# Nanobody variants against a glutaredoxin

The target is glutaredoxin from Pseudomonadota.

Target sequence: MQNVVIYTTRFCPYCVRAKQLLDSKGVAYRERPVDNNPGLRAEMAAKAGRRSVPQIWIGDKYVGGCDDLMALERAGQLDKLLKAAESVEN

Starting nanobody, numbered sequentially like the target: QLQLVESGGGLVQAGGSMRLSCAASGFTGIAVMGWHRQAPGKQRELVAKIAGTEVSYDDSVKGRFTISRDNTKNTVYLQMNSLKVEDTAVYYCAAEVGLGYSLYEYWGQGTQVTVSS

In silico complex, binder last:
């Protein structure tokens, strides 16, 4: 199981871009919309330290937003992180 | 410097209509605008959002409320028809602005809408 989670809102263009990058990697991520779920958005904000979207976790690692995800890709680190998350057991 | 100013709230009888306006100033890139409301003792809830020509409504207001945006005035509107006592709340304008590949929320001060029976 790839444990990738992305928090989004409706009409968010950066959420779309982040999902497109993940799609290009063949990742089966879990999308958590927060538009009309203030409890879920508060939980996201507490974990991320900010209320903006998107917010992304790969496994237990907090990645950040769309710019952070793209930076991992530019640095050649995204594939390694995704593979590590796919293989996690126990 | 960045401001959202709501207007148009007040007292209205059930079955009546009211139009809220929210003027945005100082913003350079508003991607999404919307309206939320908070009734006494309840959580703030989303009422409607608009992004370009696409709109989204909460089920409780579909068919009664219409969101629209006038880009020449940088203003969003909420037309509220067939008002019910349950629509009584403080209505807040929200803008979602893109900064550094993230959307950030900005809020107005709110305007009271009171629907009497």
């Amino acid at each position: 199981m790839q444990n990738v989670v992305i928090y989004t809102t409706r009409f968010c263009p950066y959420c779309v871009r982040a999902k497109q990058l993940l799609d290009s990697k063949g990742v089966a991520y879990r999308e958590r919309p927060v538009d009309n779920n203030p409890g879920l958005r508060a939980e996201m904000a507490a974990k991320a330290g900010r209320r903006s979207v998107p917010q992304i976790w790969i496994g237990d690692k907090y990645v950040g937003g769309c710019d952070d995800l793209m930076a991992l890709e530019r640095a050649g680190q995204l594939d390694k992180l995704l593979k590590a998350a796919e293989s996690v057991e126990n | 410097q960045l401001q959202l100013v709501e207007s148009g709230g007040g007292l209205v009888q059930a079955g009546g209509s009211m139009r809220l306006s929210c003027a945005a100033s100082g913003f350079t890139g508003i991607a999404v605008m919307g309206w939320h409301r908070q009734a006494p003792g309840k959580q703030r809830e989303l009422v409607a959002k608009i992004a370009g020509t696409e709109v989204s409504y909460d089920d409780s207001v579909k068919g009664r409320f219409t969101i629209s945006r006038d880009n020449t005035k940088n203003t969003v509107y909420l037309q509220m028809n067939s008002l019910k006592v349950e629509d009584t709340a403080v209505y807040y304008c929200a803008a979602e602005v893109g900064l550094g590949y993230s959307l950030y929320e900005y809020w107005g001060q709110g305007t009271q809408v009171t629907v009497s029976s």

All structures and outcomes here are computed predictions of binding, based on how a model scores the interface, and none is measured.

## The CDR2 face

Problem: What does histidine in place of Lys49 do in the binder's CDR2?

Solution: The variant ranks lower than the starting design. Lys49 lies against target Phe11 and forms a salt bridge with Asp35. The histidine variant cannot be placed reliably, but a shorter, mostly neutral side chain would probably lose that bridge.

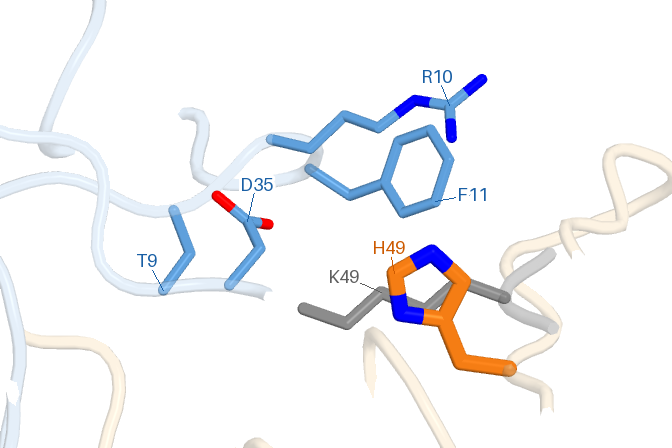
Histidine (orange) in place of binder Lys49 (gray), with target Thr9, Arg10, Phe11 and Asp35 in blue. These views use one predicted model apiece and draw its polar contacts as dashes; only those that persist from model to model count as bonds in the text.

Problem: What about glutamate in place of Lys49, with isoleucine in place of Glu54?

Solution: This pair is inferior by the score. Both original residues touch target Phe11, and the new contacts are uncertain. An acid facing target Asp35 may be repelled, though the mutations cannot be judged separately.

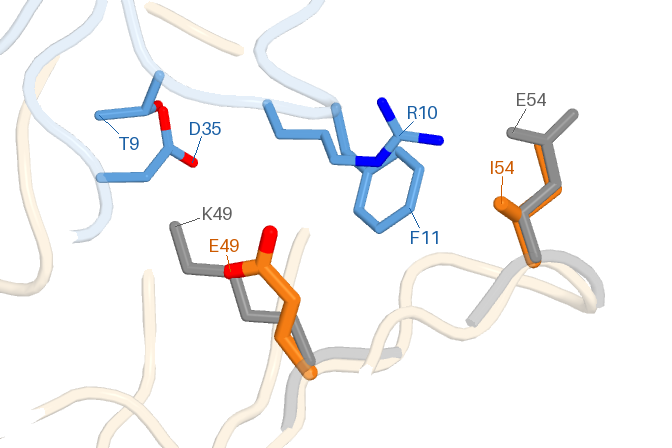
Glutamate and isoleucine in place of Lys49 and Glu54, overlaid on the earlier pose beside target Phe11 and Asp35.

Problem: How do phenylalanine in place of Ala51 and glutamate in place of Ser56 fare?

Solution: They are predicted to be harmful together, so the starting design stays. Ala51 meets target Phe11, and Ser56 meets Arg10 and Phe11. Larger side chains might crowd this patch, but no dependable structure confirms it.

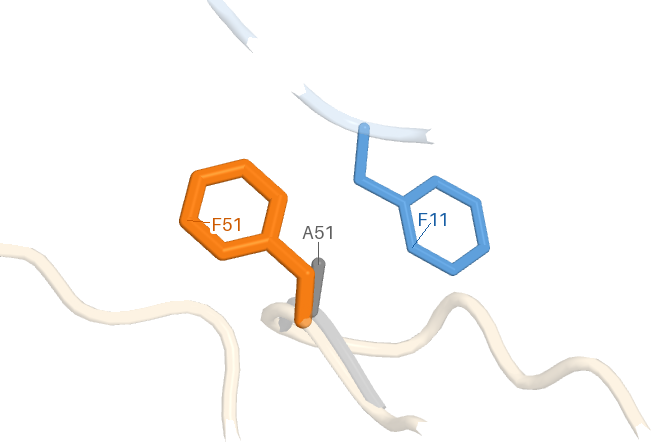
Phenylalanine in place of Ala51, overlaid on the earlier pose beside target Phe11.

## CDR3 and its neighboring loops

Problem: What follows from tyrosine in place of Ser56 and, in CDR3, methionine in place of Leu103?

Solution: The variant ranks far higher and becomes the best design so far. Tyr56 keeps serine's target partners, Arg10 and Phe11, and its ring plausibly covers more of them. Met103 retains leucine's contacts with target Cys12 and Tyr14 and the backbone hydrogen bond to Val53, while trading packing against Val53 for Pro13. Either mutation or both could account for the gain.

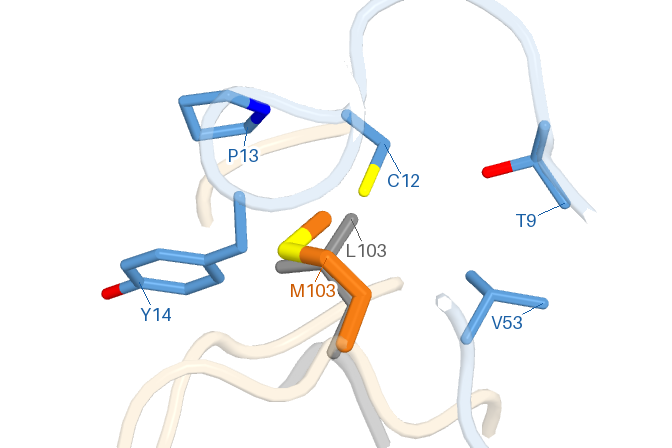
Methionine in place of Leu103, with target Cys12, Pro13, Tyr14 and Val53.

Problem: How does CDR3 respond to arginine in place of Leu99 and leucine in place of Tyr101?

Solution: The result is superior by the score, and both mutations are carried forward. Position 99 only grazes target Tyr14 before and after. Leu101 keeps tyrosine's contacts with target Tyr14, Cys66 and Asp67 but no longer reaches Met70. These contacts do not explain the improvement.

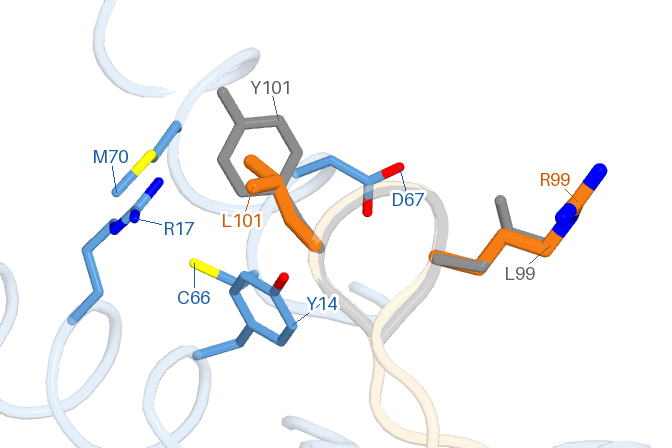
Arginine and leucine in place of Leu99 and Tyr101, with target Tyr14, Cys66, Asp67 and Met70.

Problem: What happens with arginine in place of Leu101 and leucine in place of Met103?

Solution: This variant ranks far below the best design so far. Arg101 keeps leucine's contacts and adds a salt bridge to target Asp67, but approaches the positive Arg17 and Arg74. Leu103 loses methionine's contact with target Pro13. Repulsion and poorer packing may both contribute.

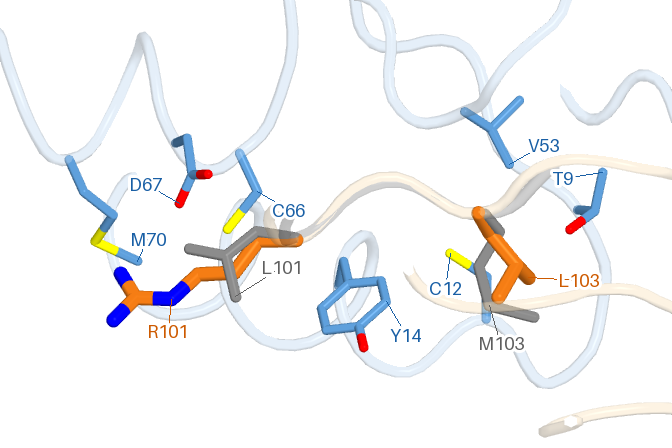
Arginine and leucine in place of Leu101 and Met103, with target Cys12, Tyr14, Val53 and Asp67.

Problem: What is the effect of valine in place of Ala31, in CDR1?

Solution: It is predicted to be helpful and joins the best design so far. Alanine makes no lasting contact, whereas valine reaches target Pro13. Its extra methyl groups likely suit the nonpolar proline ring.

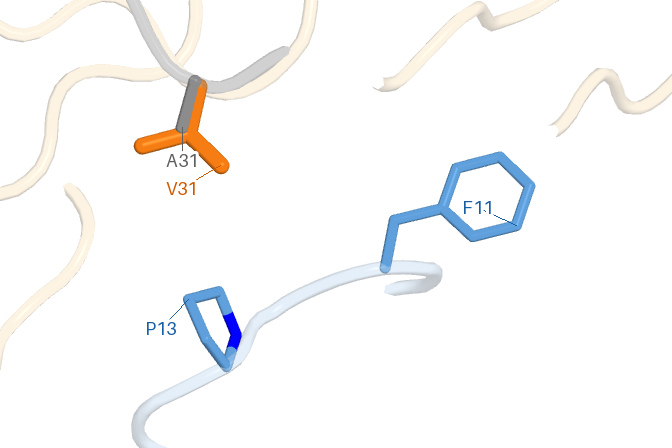
Valine in place of Ala31, with target Phe11 and Pro13.

Problem: How does methionine in place of Ser102, in CDR3, compare?

Solution: It ranks lower, and serine stays. Ser102 only brushes target Tyr14, Ser52 and Val53, while methionine settles against Arg50 and Ser52. That polar surface may offer little reward for a long hydrophobic side chain.

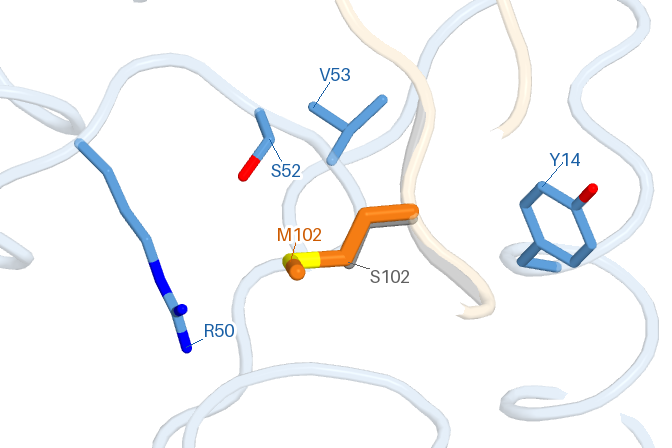
Methionine in place of Ser102, with target Tyr14, Arg50, Ser52 and Val53.

## Charged patches of the interface

Problem: What comes of tyrosine in place of Lys49, with glycine in place of Glu105 in CDR3?

Solution: The pair is far inferior by the score. Lys49 forms a salt bridge with target Asp35, and Glu105 does so with Arg41 and Arg51. The variant's placement is uncertain, but neither replacement is charged, so losing these bridges is a likely cause.

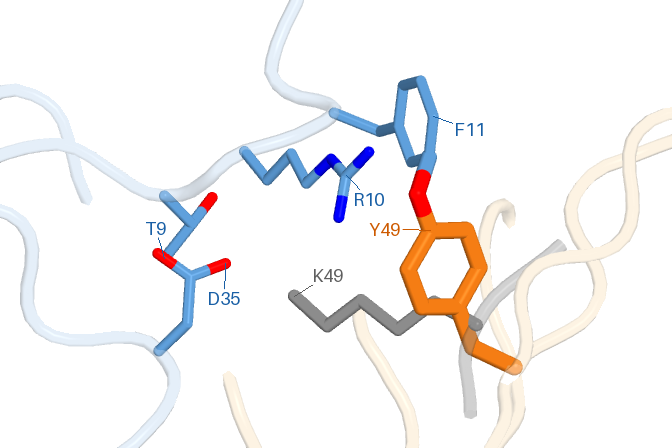
Tyrosine in place of Lys49, with target Arg10, Phe11 and Asp35.

Problem: Where do glutamate in place of Tyr56 and arginine in place of Leu101 leave the design?

Solution: It ranks far lower. Glu56 gains a salt bridge to target Arg10 but sits near the negative Asp35, against which binder Lys49 no longer packs. Arg101 pairs with target Asp67, but loses Cys66 and lies near Arg17. On such mixed surfaces, nearby like charges may offset a new bridge.

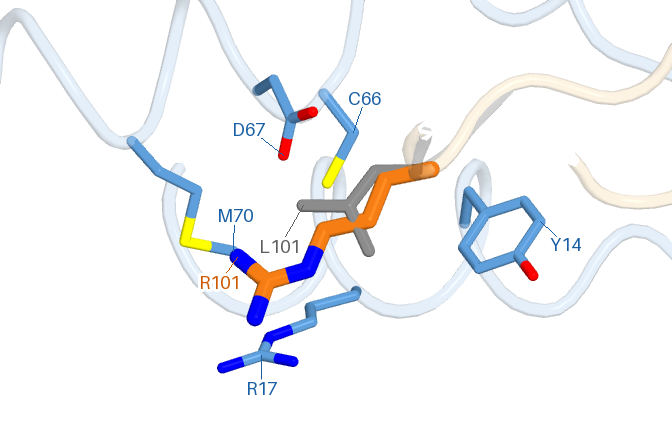
Arginine in place of Leu101, with target Tyr14, Arg17, Cys66 and Asp67.

## Around target Phe11, Pro13 and Tyr14

Problem: What does isoleucine in place of Gly98 do in CDR3?

Solution: It is predicted to be very harmful. Glycine scarcely meets target Tyr14, and isoleucine rests against it, but binder Met103 loses that same tyrosine and binder Val31 loses target Pro13. The branched side chain seems to displace its neighbors or reshape the loop.

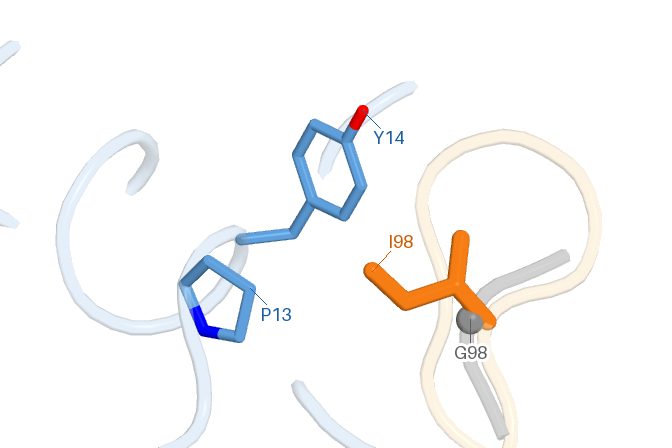
Isoleucine in place of Gly98, with target Pro13 and Tyr14.

Problem: How about glutamate in place of Lys49, with histidine in place of Tyr104 in CDR3?

Solution: By the score, the variant is inferior. Glu49 still touches target Phe11 and now bridges to Arg10, but faces Asp35 with a like charge. His104 touches target Ser52 as tyrosine does. Elsewhere in the binder, Met103 gains packing against target Val53, Glu96 loses its hydrogen bond to target Thr9, and Glu105 stops packing against target Arg41, suggesting a wider shift.

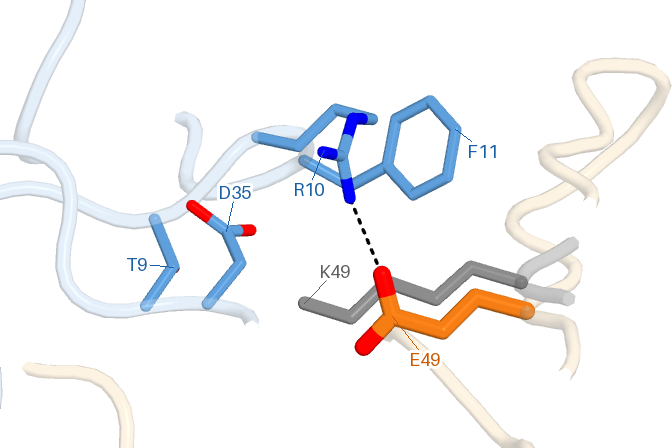
Glutamate in place of Lys49, with target Thr9, Arg10, Phe11 and Asp35.

Problem: What results from tyrosine in place of Val32, in CDR1, and valine in place of Gly98?

Solution: The combination ranks far lower. Val32 sits against target Phe11, and Gly98 skims Tyr14. The new arrangement is unresolved, although crowding at either site is plausible and would fit the result with isoleucine at 98.

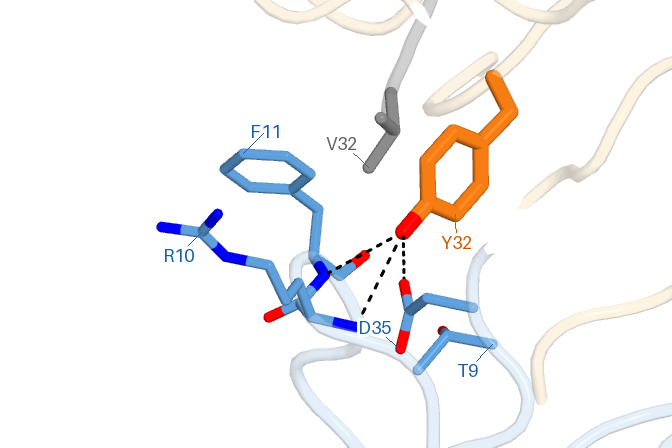
Tyrosine in place of Val32, with target Thr9, Arg10, Phe11 and Asp35.

Problem: How does CDR3 take glycine in place of Ser102 and isoleucine in place of Met103?

Solution: Together they are predicted to be very harmful. Ser102 makes only glancing contacts, but Met103 lies across target Cys12, Pro13 and Tyr14 and bonds to the Val53 backbone. Glycine might loosen the loop and isoleucine might fit poorly, though the modelled complex is too uncertain to tell.

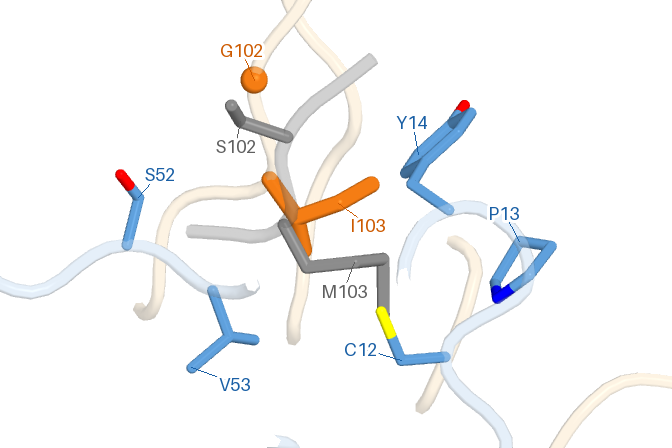
Glycine and isoleucine in place of Ser102 and Met103, overlaid on the earlier pose beside target Cys12, Pro13, Tyr14 and Val53.

Problem: What is the outcome of threonine in place of Val31?

Solution: Threonine ranks lower. Both residues touch target Pro13 and have similar shapes, so the likely difference is chemical: a hydroxyl suits the proline ring less than a methyl group does.

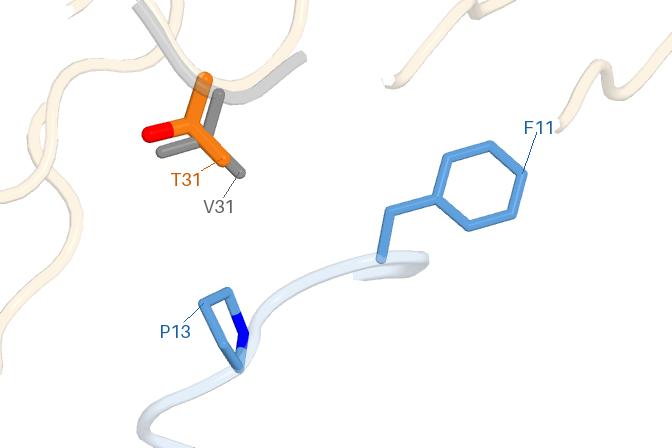
Threonine in place of Val31, with target Phe11 and Pro13.

Problem: What do glutamate in place of Tyr56 and leucine in place of Met103 do together?

Solution: The variant is far inferior by the score. Glu56 stays against target Arg10 and Phe11 and adds a salt bridge to Arg10, while binder Lys49 loses its packing against target Asp35. Leu103 exchanges target Pro13 for Val53. The new bridge apparently cannot make up for what tyrosine, methionine or both provide.

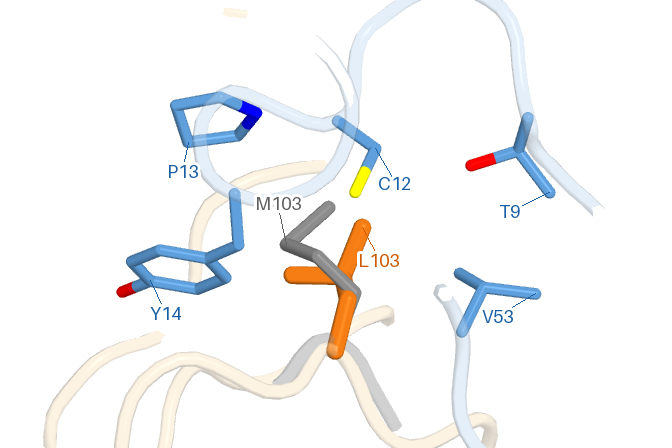
Leucine in place of Met103, with target Cys12, Pro13, Tyr14 and Val53.

## The whole interface

The best design overall carries Val31, Tyr56, Arg99, Leu101 and Met103. It ranks far higher than the start, and its interface is predicted with confidence.

Final sequence: QLQLVESGGGLVQAGGSMRLSCAASGFTGIVVMGWHRQAPGKQRELVAKIAGTEVYYDDSVKGRFTISRDNTKNTVYLQMNSLKVEDTAVYYCAAEVGRGLSMYEYWGQGTQVTVSS

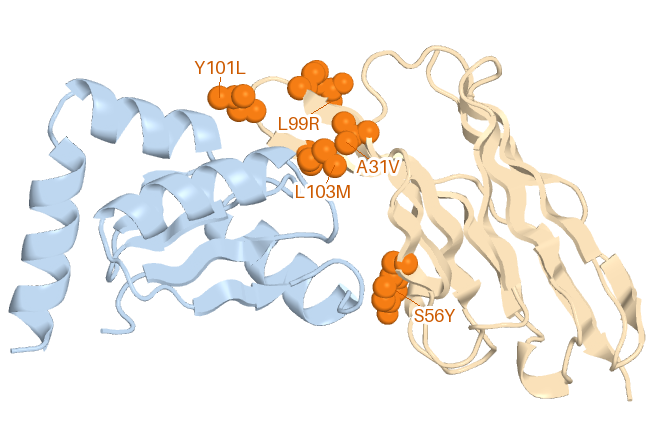
The final complex, with the target pale blue, the binder pale orange and side chains that differ from the start as orange spheres.

The predictions favor a binder that covers the target from Phe11 to Tyr14. Binder Val32, Lys49, Ala51, Glu54 and an aromatic Tyr56 surround target Phe11, and a nonpolar Val31 meets target Pro13. In CDR3, a flexible, hydrophobic Met103 spans target Cys12 to Tyr14 while its backbone bonds to Val53, and an uncharged Leu101 lies against target Tyr14, Cys66 and Asp67. Of the retained mutations, only Val31 is tested alone.

Around this core, the predictions favor keeping binder Lys49 opposite target Asp35 and binder Glu105 opposite target Arg41 and Arg51. They disfavor bulk at binder positions 98 and 102, a hydroxyl at 31, and the tested pairs that put a charge at 56 or 101, even where a new salt bridge forms.